Side-chain replacements in a minibinder against a Bacteroidota DUF5675 protein

The starting design is an 87-residue minibinder that lays a loop and the side chains of several strands against its target, a DUF5675 domain-containing protein from Bacteroidota. All structures and effects described here are a structural model's predictions, plausible but never measured.

Target sequence: MKAVITRKKFEKVQTLGELELYNNQNQLIYKCKTLELPWKNNQLRVSCIPEGIYQVNPRTSAKFKKHFHVVPTEPRSYILIHAGNYYTDIQGCILVGTAYSDINKDGYLDVVNSKVALNRLLGLAPKGFELIIKKG

Starting design: QRSRLVGYVRNRPHAADYDENVYVFELEVTNADDPNLIANVVIPKADGEAIIRRGSKGVYVEAIGLFQRVGEEYESADADVEVRARQ

Folding the sequences together gives this model.
């Protein structure tokens, strides 16, 4: 399975994009919204990760329950795809959601229904997927 | 199912990007049949700092946790770690 994140809007505090998931027959089977930090030269805890090709593996932890781990990301460490709504919820990880809304009224769009989007990805890709991150 | 892995710390424990109170390090496992087994061990900050105080690389530890295969290595998302004397 393969997913493509296309980064589409580059704001001061965040990067908004879209994730498209493809099955092994290269058919698009799911789309959702993404939220990442801005590109800041891959700096620790303030930047999103570089454009490129990654492997995404299923992971479970006490803090995040079922989620995903993006590899390799050195020198970044433990970049995850996990549930959350706001750019302040992450230090380089990728949030997913079903739509955008300005939930906290701070003037920056947020992702909504993040657990729904994450659980859908987990159900469709229980063994993980190859991930391509690119600029739109 | 929890596993008991024993071996040598390979690098200085460092904080995960997602949470500065979570530390990670690589363990060169010595109590498994595979002589090249590397495990990625995820621990609380205090335990990582204890390993750092002992000099990190070469510190002998026991790690108990749920280890899952990730590519060619193993990973524990939440482990209990104890520094041990060399045998």

The binder's loop from His14 to Asp19 runs along target Arg45 and the stretch from Arg76 to Leu80, and reaches Lys63 and Phe64. Binder Ala16, Tyr18, Val24, Val42 and Glu75 gather around target Tyr78, while binder Ala77 and Asp78 meet target Ser61 and Ala62.

The first mutant is Asp17→Ala. Binder Asp17 forms a salt bridge with target Arg76, hydrogen-bonds to Arg45 and Ser77, and packs against Arg76, Ser77 and Ile79. The modelled interface deteriorates sharply, and no reliable pose emerges. Alanine keeps the backbone groups but lacks the carboxylate, whose loss probably unsettles the loop when nothing else changes.

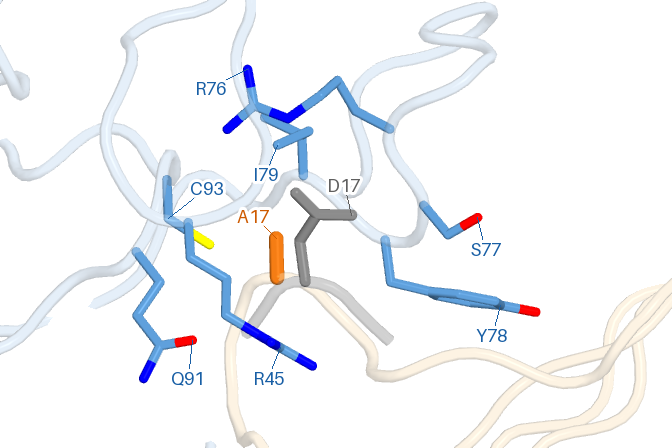
Asp17→Ala near target Arg45, Arg76, Ser77 and Ile79, with the old side chain gray, the new one orange and target residues blue. Only one of the repeated predictions is pictured each time, with dashes for its possible hydrogen bonds; the text follows the consensus of the predictions, so the two can differ.

Ala77→Gln lengthens a binder strand residue that rests on target Ser61. The modelled interface is essentially unchanged, and the starting design is retained. Glutamine rests on the same serine and finds no new partner, which suggests that there is room here but little to gain from filling it.

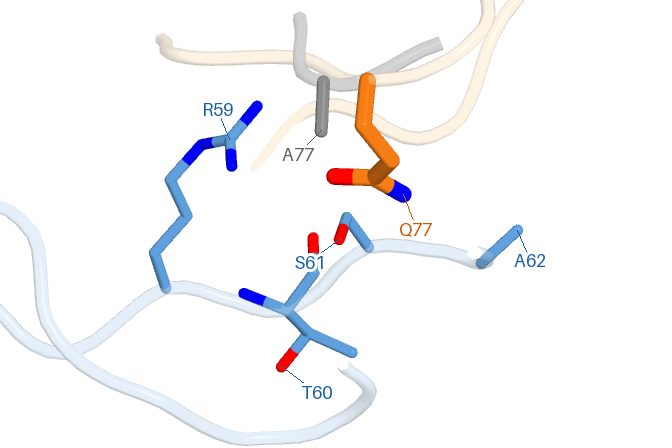
Ala77→Gln beside target Arg59, Thr60, Ser61 and Ala62.

In Ala15→Tyr/Glu20→Lys/Asp78→Phe, binder Ala15 only grazes target Arg45 and Ser77, Glu20 grazes Arg45, and Asp78 hydrogen-bonds to the backbone of Ala62. This mutant is expected to be a much weaker binder, and its placement is uncertain. Phenylalanine cannot make the aspartate's side-chain bond, and lysine brings positive charge near an arginine, but the three effects cannot be separated.

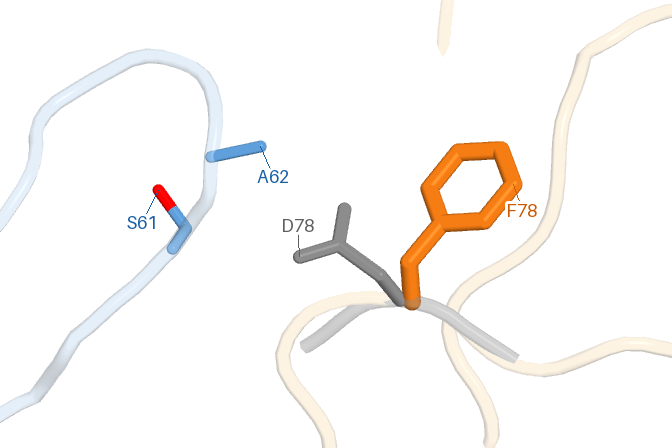
Asp78→Phe near target Ser61 and Ala62, overlaid on the earlier pose.

Tyr18→Trp enlarges the binder ring that lies against target Phe64, Tyr78 and Leu80. A far weaker binder is predicted, with no dependable docking position. The patch is hydrophobic, so the likely difficulty is shape, the fused rings of tryptophan fitting poorly where a single ring sits.

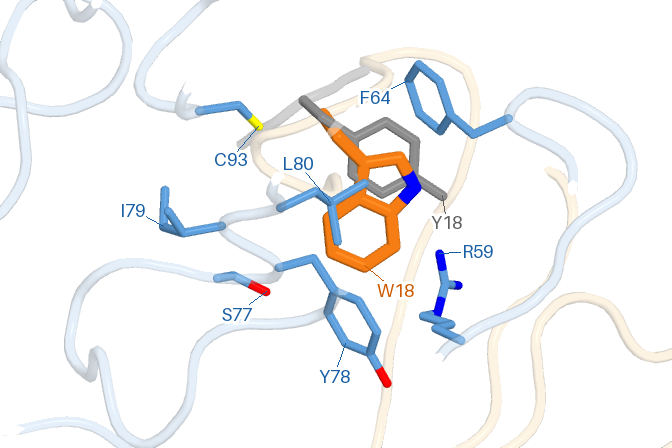
Tyr18→Trp among target Phe64, Tyr78 and Leu80, overlaid on the earlier pose.

Tyr18→Ile/Glu75→Trp/Asp78→Phe alters that same ring, the aspartate bonded to target Ala62, and binder Glu75, which pairs with target Arg59 and both hydrogen-bonds to and packs on Tyr78. The modelled interface deteriorates severely and loses its defined pose. Giving up an aromatic ring and two acidic groups at once could explain this, though no single replacement can be blamed.

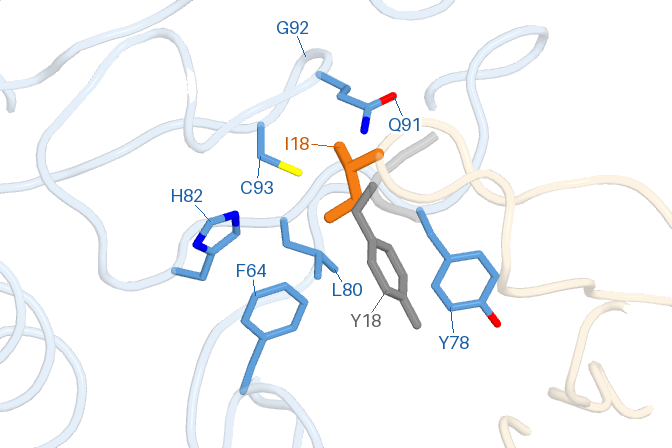
Tyr18→Ile near target Phe64, Tyr78 and Leu80, overlaid on the earlier pose.

Asp17→Phe puts an aromatic ring in place of the binder aspartate held by target Arg76 and Ser77. The mutant is expected to bind much more weakly and cannot be placed with confidence. The ring offers no charge to the arginine and may also crowd a loop that lies close to the target's backbone.

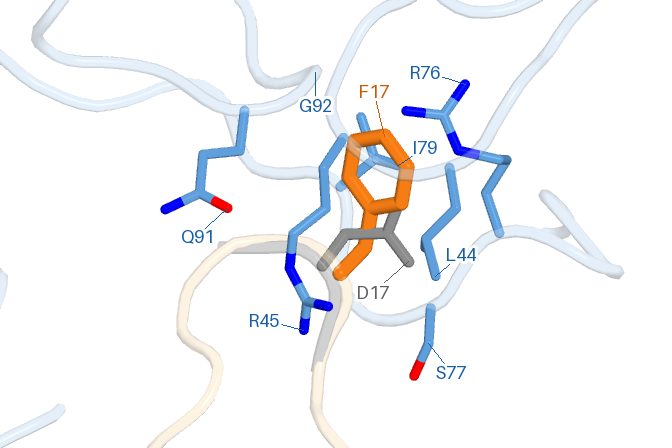
Asp17→Phe near target Arg45, Arg76, Ser77 and Ile79, overlaid on the earlier pose.

Val24→Met changes a binder strand residue that packs on target Tyr78. The modelled interface becomes far worse, leaving the pose in doubt. Methionine is also hydrophobic, but it is long and flexible, and a compact, β-branched side chain may better support both the strand and the tyrosine.

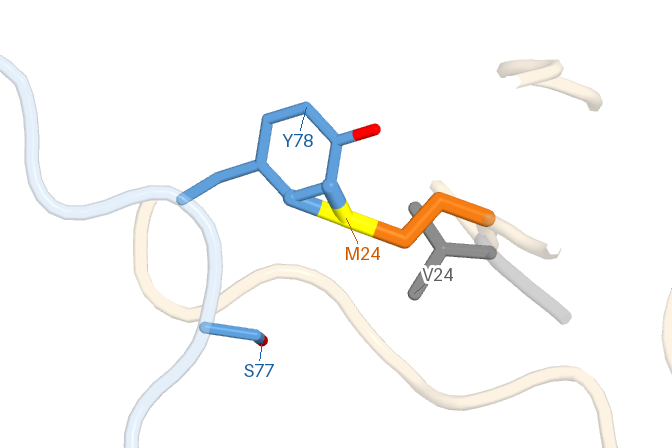
Val24→Met beside target Ser77 and Tyr78.

Asp17→Gly removes the binder side chain that pairs with target Arg76 and lies against Ser77 and Ile79. Predicted binding falls steeply, and no convincing complex forms. Besides losing the charge, glycine probably loosens a backbone that otherwise lines up with target Arg45 and Ser77.

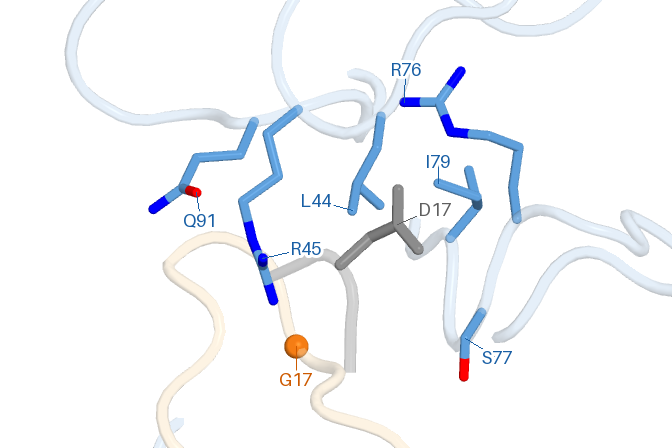
Asp17→Gly near target Arg45, Arg76, Ser77 and Ile79, overlaid on the earlier pose.

Glu75→Gln neutralizes the binder residue that engages target Arg59 and Tyr78. The mutant is expected to be a weaker binder, again without a trustworthy pose, although the decline is more moderate. Glutamine has nearly the same shape and can still hydrogen-bond, so the charge pairing with Arg59 is the likely loss.

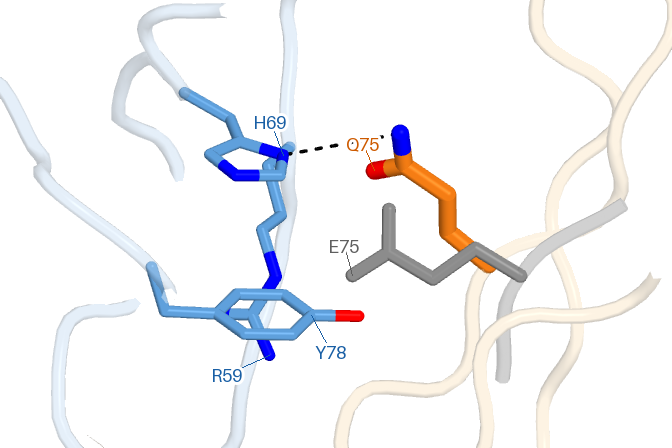
Glu75→Gln beside target Arg59, His69 and Tyr78.

Asp19→Asn makes the equivalent change to the binder aspartate that forms a salt bridge with target Lys63. The modelled interface deteriorates greatly, and the binder's position is unresolved. Since the size hardly changes, the result points to the negative charge as what matters opposite this lysine.

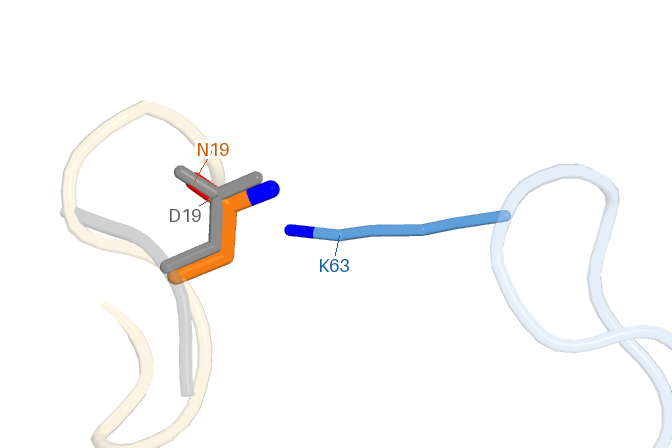
Asp19→Asn near target Lys63, overlaid on the earlier pose.

Asp17→Trp/Tyr18→Phe/Val24→Trp replaces the binder's partner for target Arg76, its ring against Phe64 and Leu80, and its valine on Tyr78. A much weaker binder is expected, and no credible pose is found. Two tryptophans may overfill the closely packed center of the interface, and the result says little about Phe18 by itself.

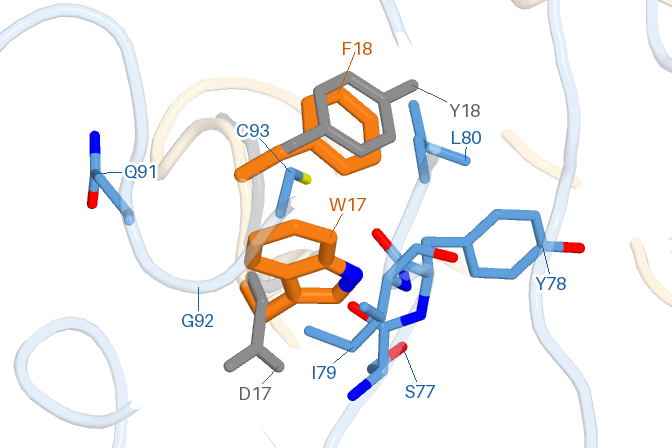
Asp17→Trp and Tyr18→Phe near target Ser77, Tyr78, Ile79 and Leu80, overlaid on the earlier pose.

Glu20→Pro changes a binder loop residue that only brushes target Arg45. The modelled interface improves, and this mutant becomes the best design so far. Pro20 lightly touches Arg45 and now Gln91, contacts too faint to account for the gain. Proline restricts the backbone, so it may hold the neighboring Tyr18 and Asp19 in their bound arrangement.

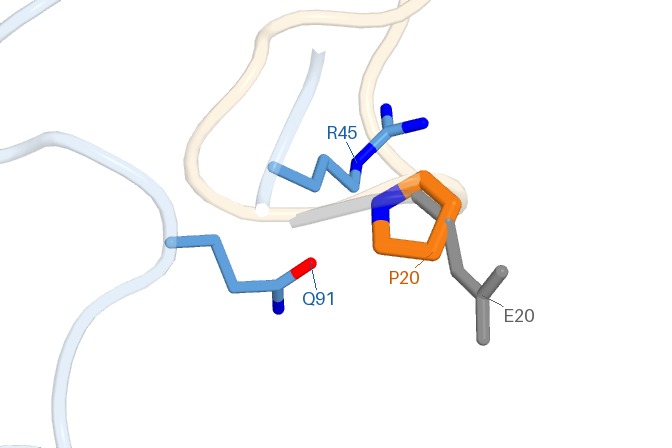
Glu20→Pro beside target Arg45 and Gln91.

Asp17→Ala is next made with Pro20 in place, where binder Asp17 still pairs with target Arg76 and bonds to Arg45 and Ser77. The mutant is expected to be far weaker than the best design so far and has no settled pose. Proline alone apparently does not make up for the missing carboxylate.

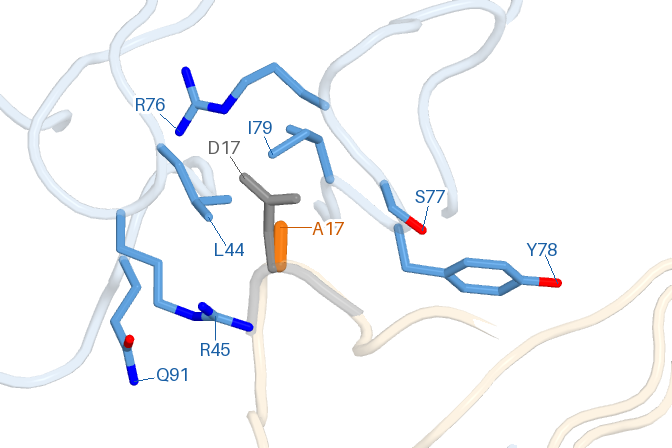
Asp17→Ala near target Arg45, Arg76, Ser77 and Ile79, overlaid on the earlier pose.

Asp17→Ala/Val24→Ile/Lys57→Val, also built on the Pro20 design, removes the salt bridge to target Arg76, enlarges the valine on Tyr78, and changes a binder loop lysine with no lasting target contact. The modelled interface deteriorates markedly, and the placement is unreliable. The result resembles that of Ala17 alone, so the separate effects of Ile24 and Val57 cannot be read.

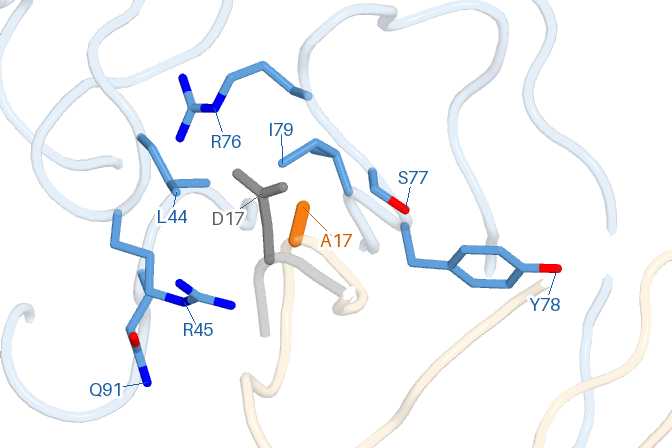
Asp17→Ala, from the mutant that includes Val57, near target Arg45, Arg76 and Ser77, overlaid on the earlier pose.

Asp17→Ala/Val24→Ile/Ser76→Leu makes the same changes opposite target Arg76 and Tyr78, and replaces a binder strand serine with no lasting target contact. This mutant is expected to be a much stronger binder and becomes the best design so far. Ala17 loses the salt bridge but keeps the backbone hydrogen bonds to target Arg45 and Ser77 and the packing on Ile79, while Ile24 still lies on Tyr78. Elsewhere, binder Leu66 now packs on target Thr60, Gln68 hydrogen-bonds to that residue's backbone, and Val70 moves from Asn57 to Arg59. Binder Ala16 leaves target Tyr78, and binder Ala77 leaves Ser61.

Leu76 itself makes no steady contact with the target, so any effect is probably indirect, perhaps a repacking of the binder that brings the neighboring strand closer. The previous mutant differs at both positions 57 and 76, and the gain belongs to the combination. It does show that the Arg76 salt bridge is dispensable in this setting.

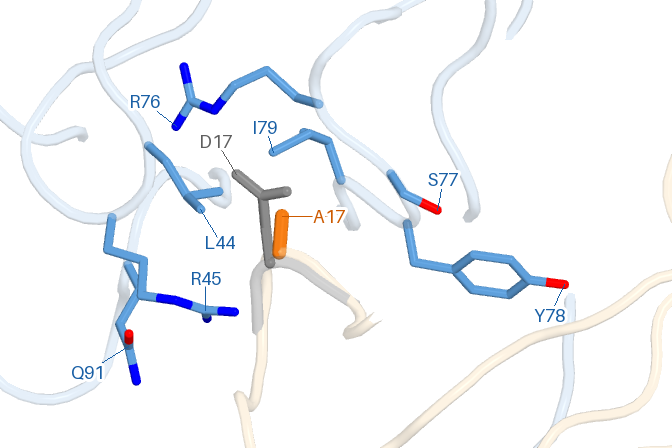
Asp17→Ala, from the mutant that includes Leu76, beside target Arg45, Arg76, Ser77 and Ile79.

Ala16→Leu/Asp19→Ser/Val70→Thr is made on that new design, in which the backbone of binder Ala16 bonds to target Arg45, Asp19 pairs with Lys63, and Val70 packs on Arg59 and His69. The modelled interface deteriorates heavily, with no secure pose. Losing the charge at position 19 would agree with the asparagine mutant, but the bulkier Leu16 and the more polar Thr70 may contribute too.

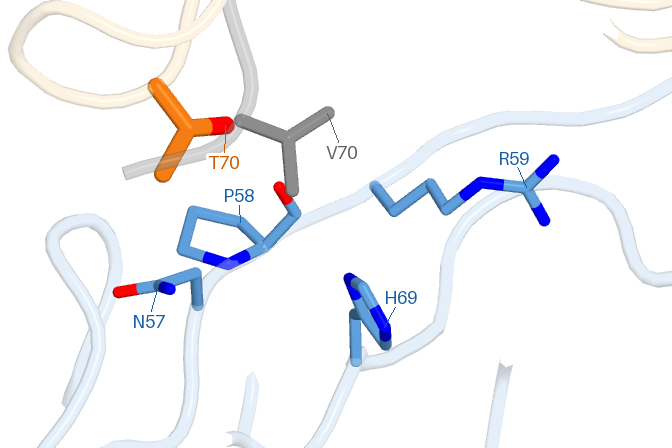
Val70→Thr near target Asn57, Arg59 and His69, overlaid on the earlier pose.

The best design overall carries Asp17→Ala/Glu20→Pro/Val24→Ile/Ser76→Leu. It has a confidently modelled interface and is expected to be a much stronger binder than the starting design.

Final design: QRSRLVGYVRNRPHAAAYDPNVYIFELEVTNADDPNLIANVVIPKADGEAIIRRGSKGVYVEAIGLFQRVGEEYELADADVEVRARQ

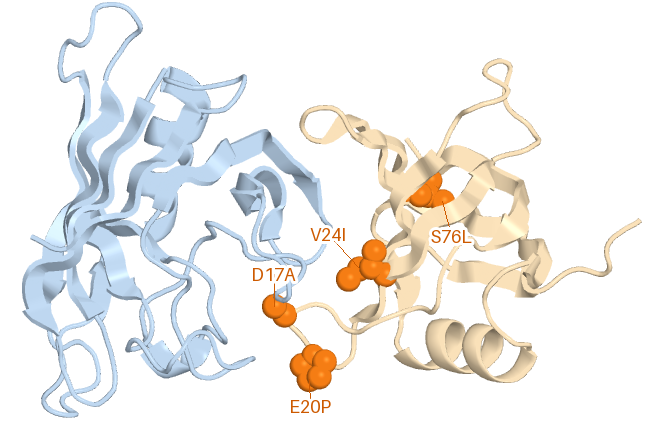
The whole final complex, with the target pale blue, the binder pale orange and the side chains that differ from the start as orange spheres.

For this target, the predictions favor a binder loop that hydrogen-bonds through its backbone at positions 16 and 17 to target Arg45 and Ser77, with His14 also bonding to Ser77 and proline at position 20. They favor tyrosine at binder position 18 against target Phe64, Tyr78 and Leu80, and compact, branched side chains at 24 and 42 against Tyr78. Acidic residues are preferred at binder 19 and 75, opposite target Lys63 and Arg59. In the best design, binder Leu66, Gln68, Val70 and Asp78 extend the interface along target Arg59 to Ala62, while position 77 tolerates alanine or glutamine in the starting design. Binder position 17 appears to need aspartate, except where alanine is accompanied by Ile24 and Leu76 in the Pro20 design. The changes to avoid, by these predictions, are glycine or an aromatic ring at 17, tryptophan at 18, methionine at 24, and loss of the negative charge at 19 or 75.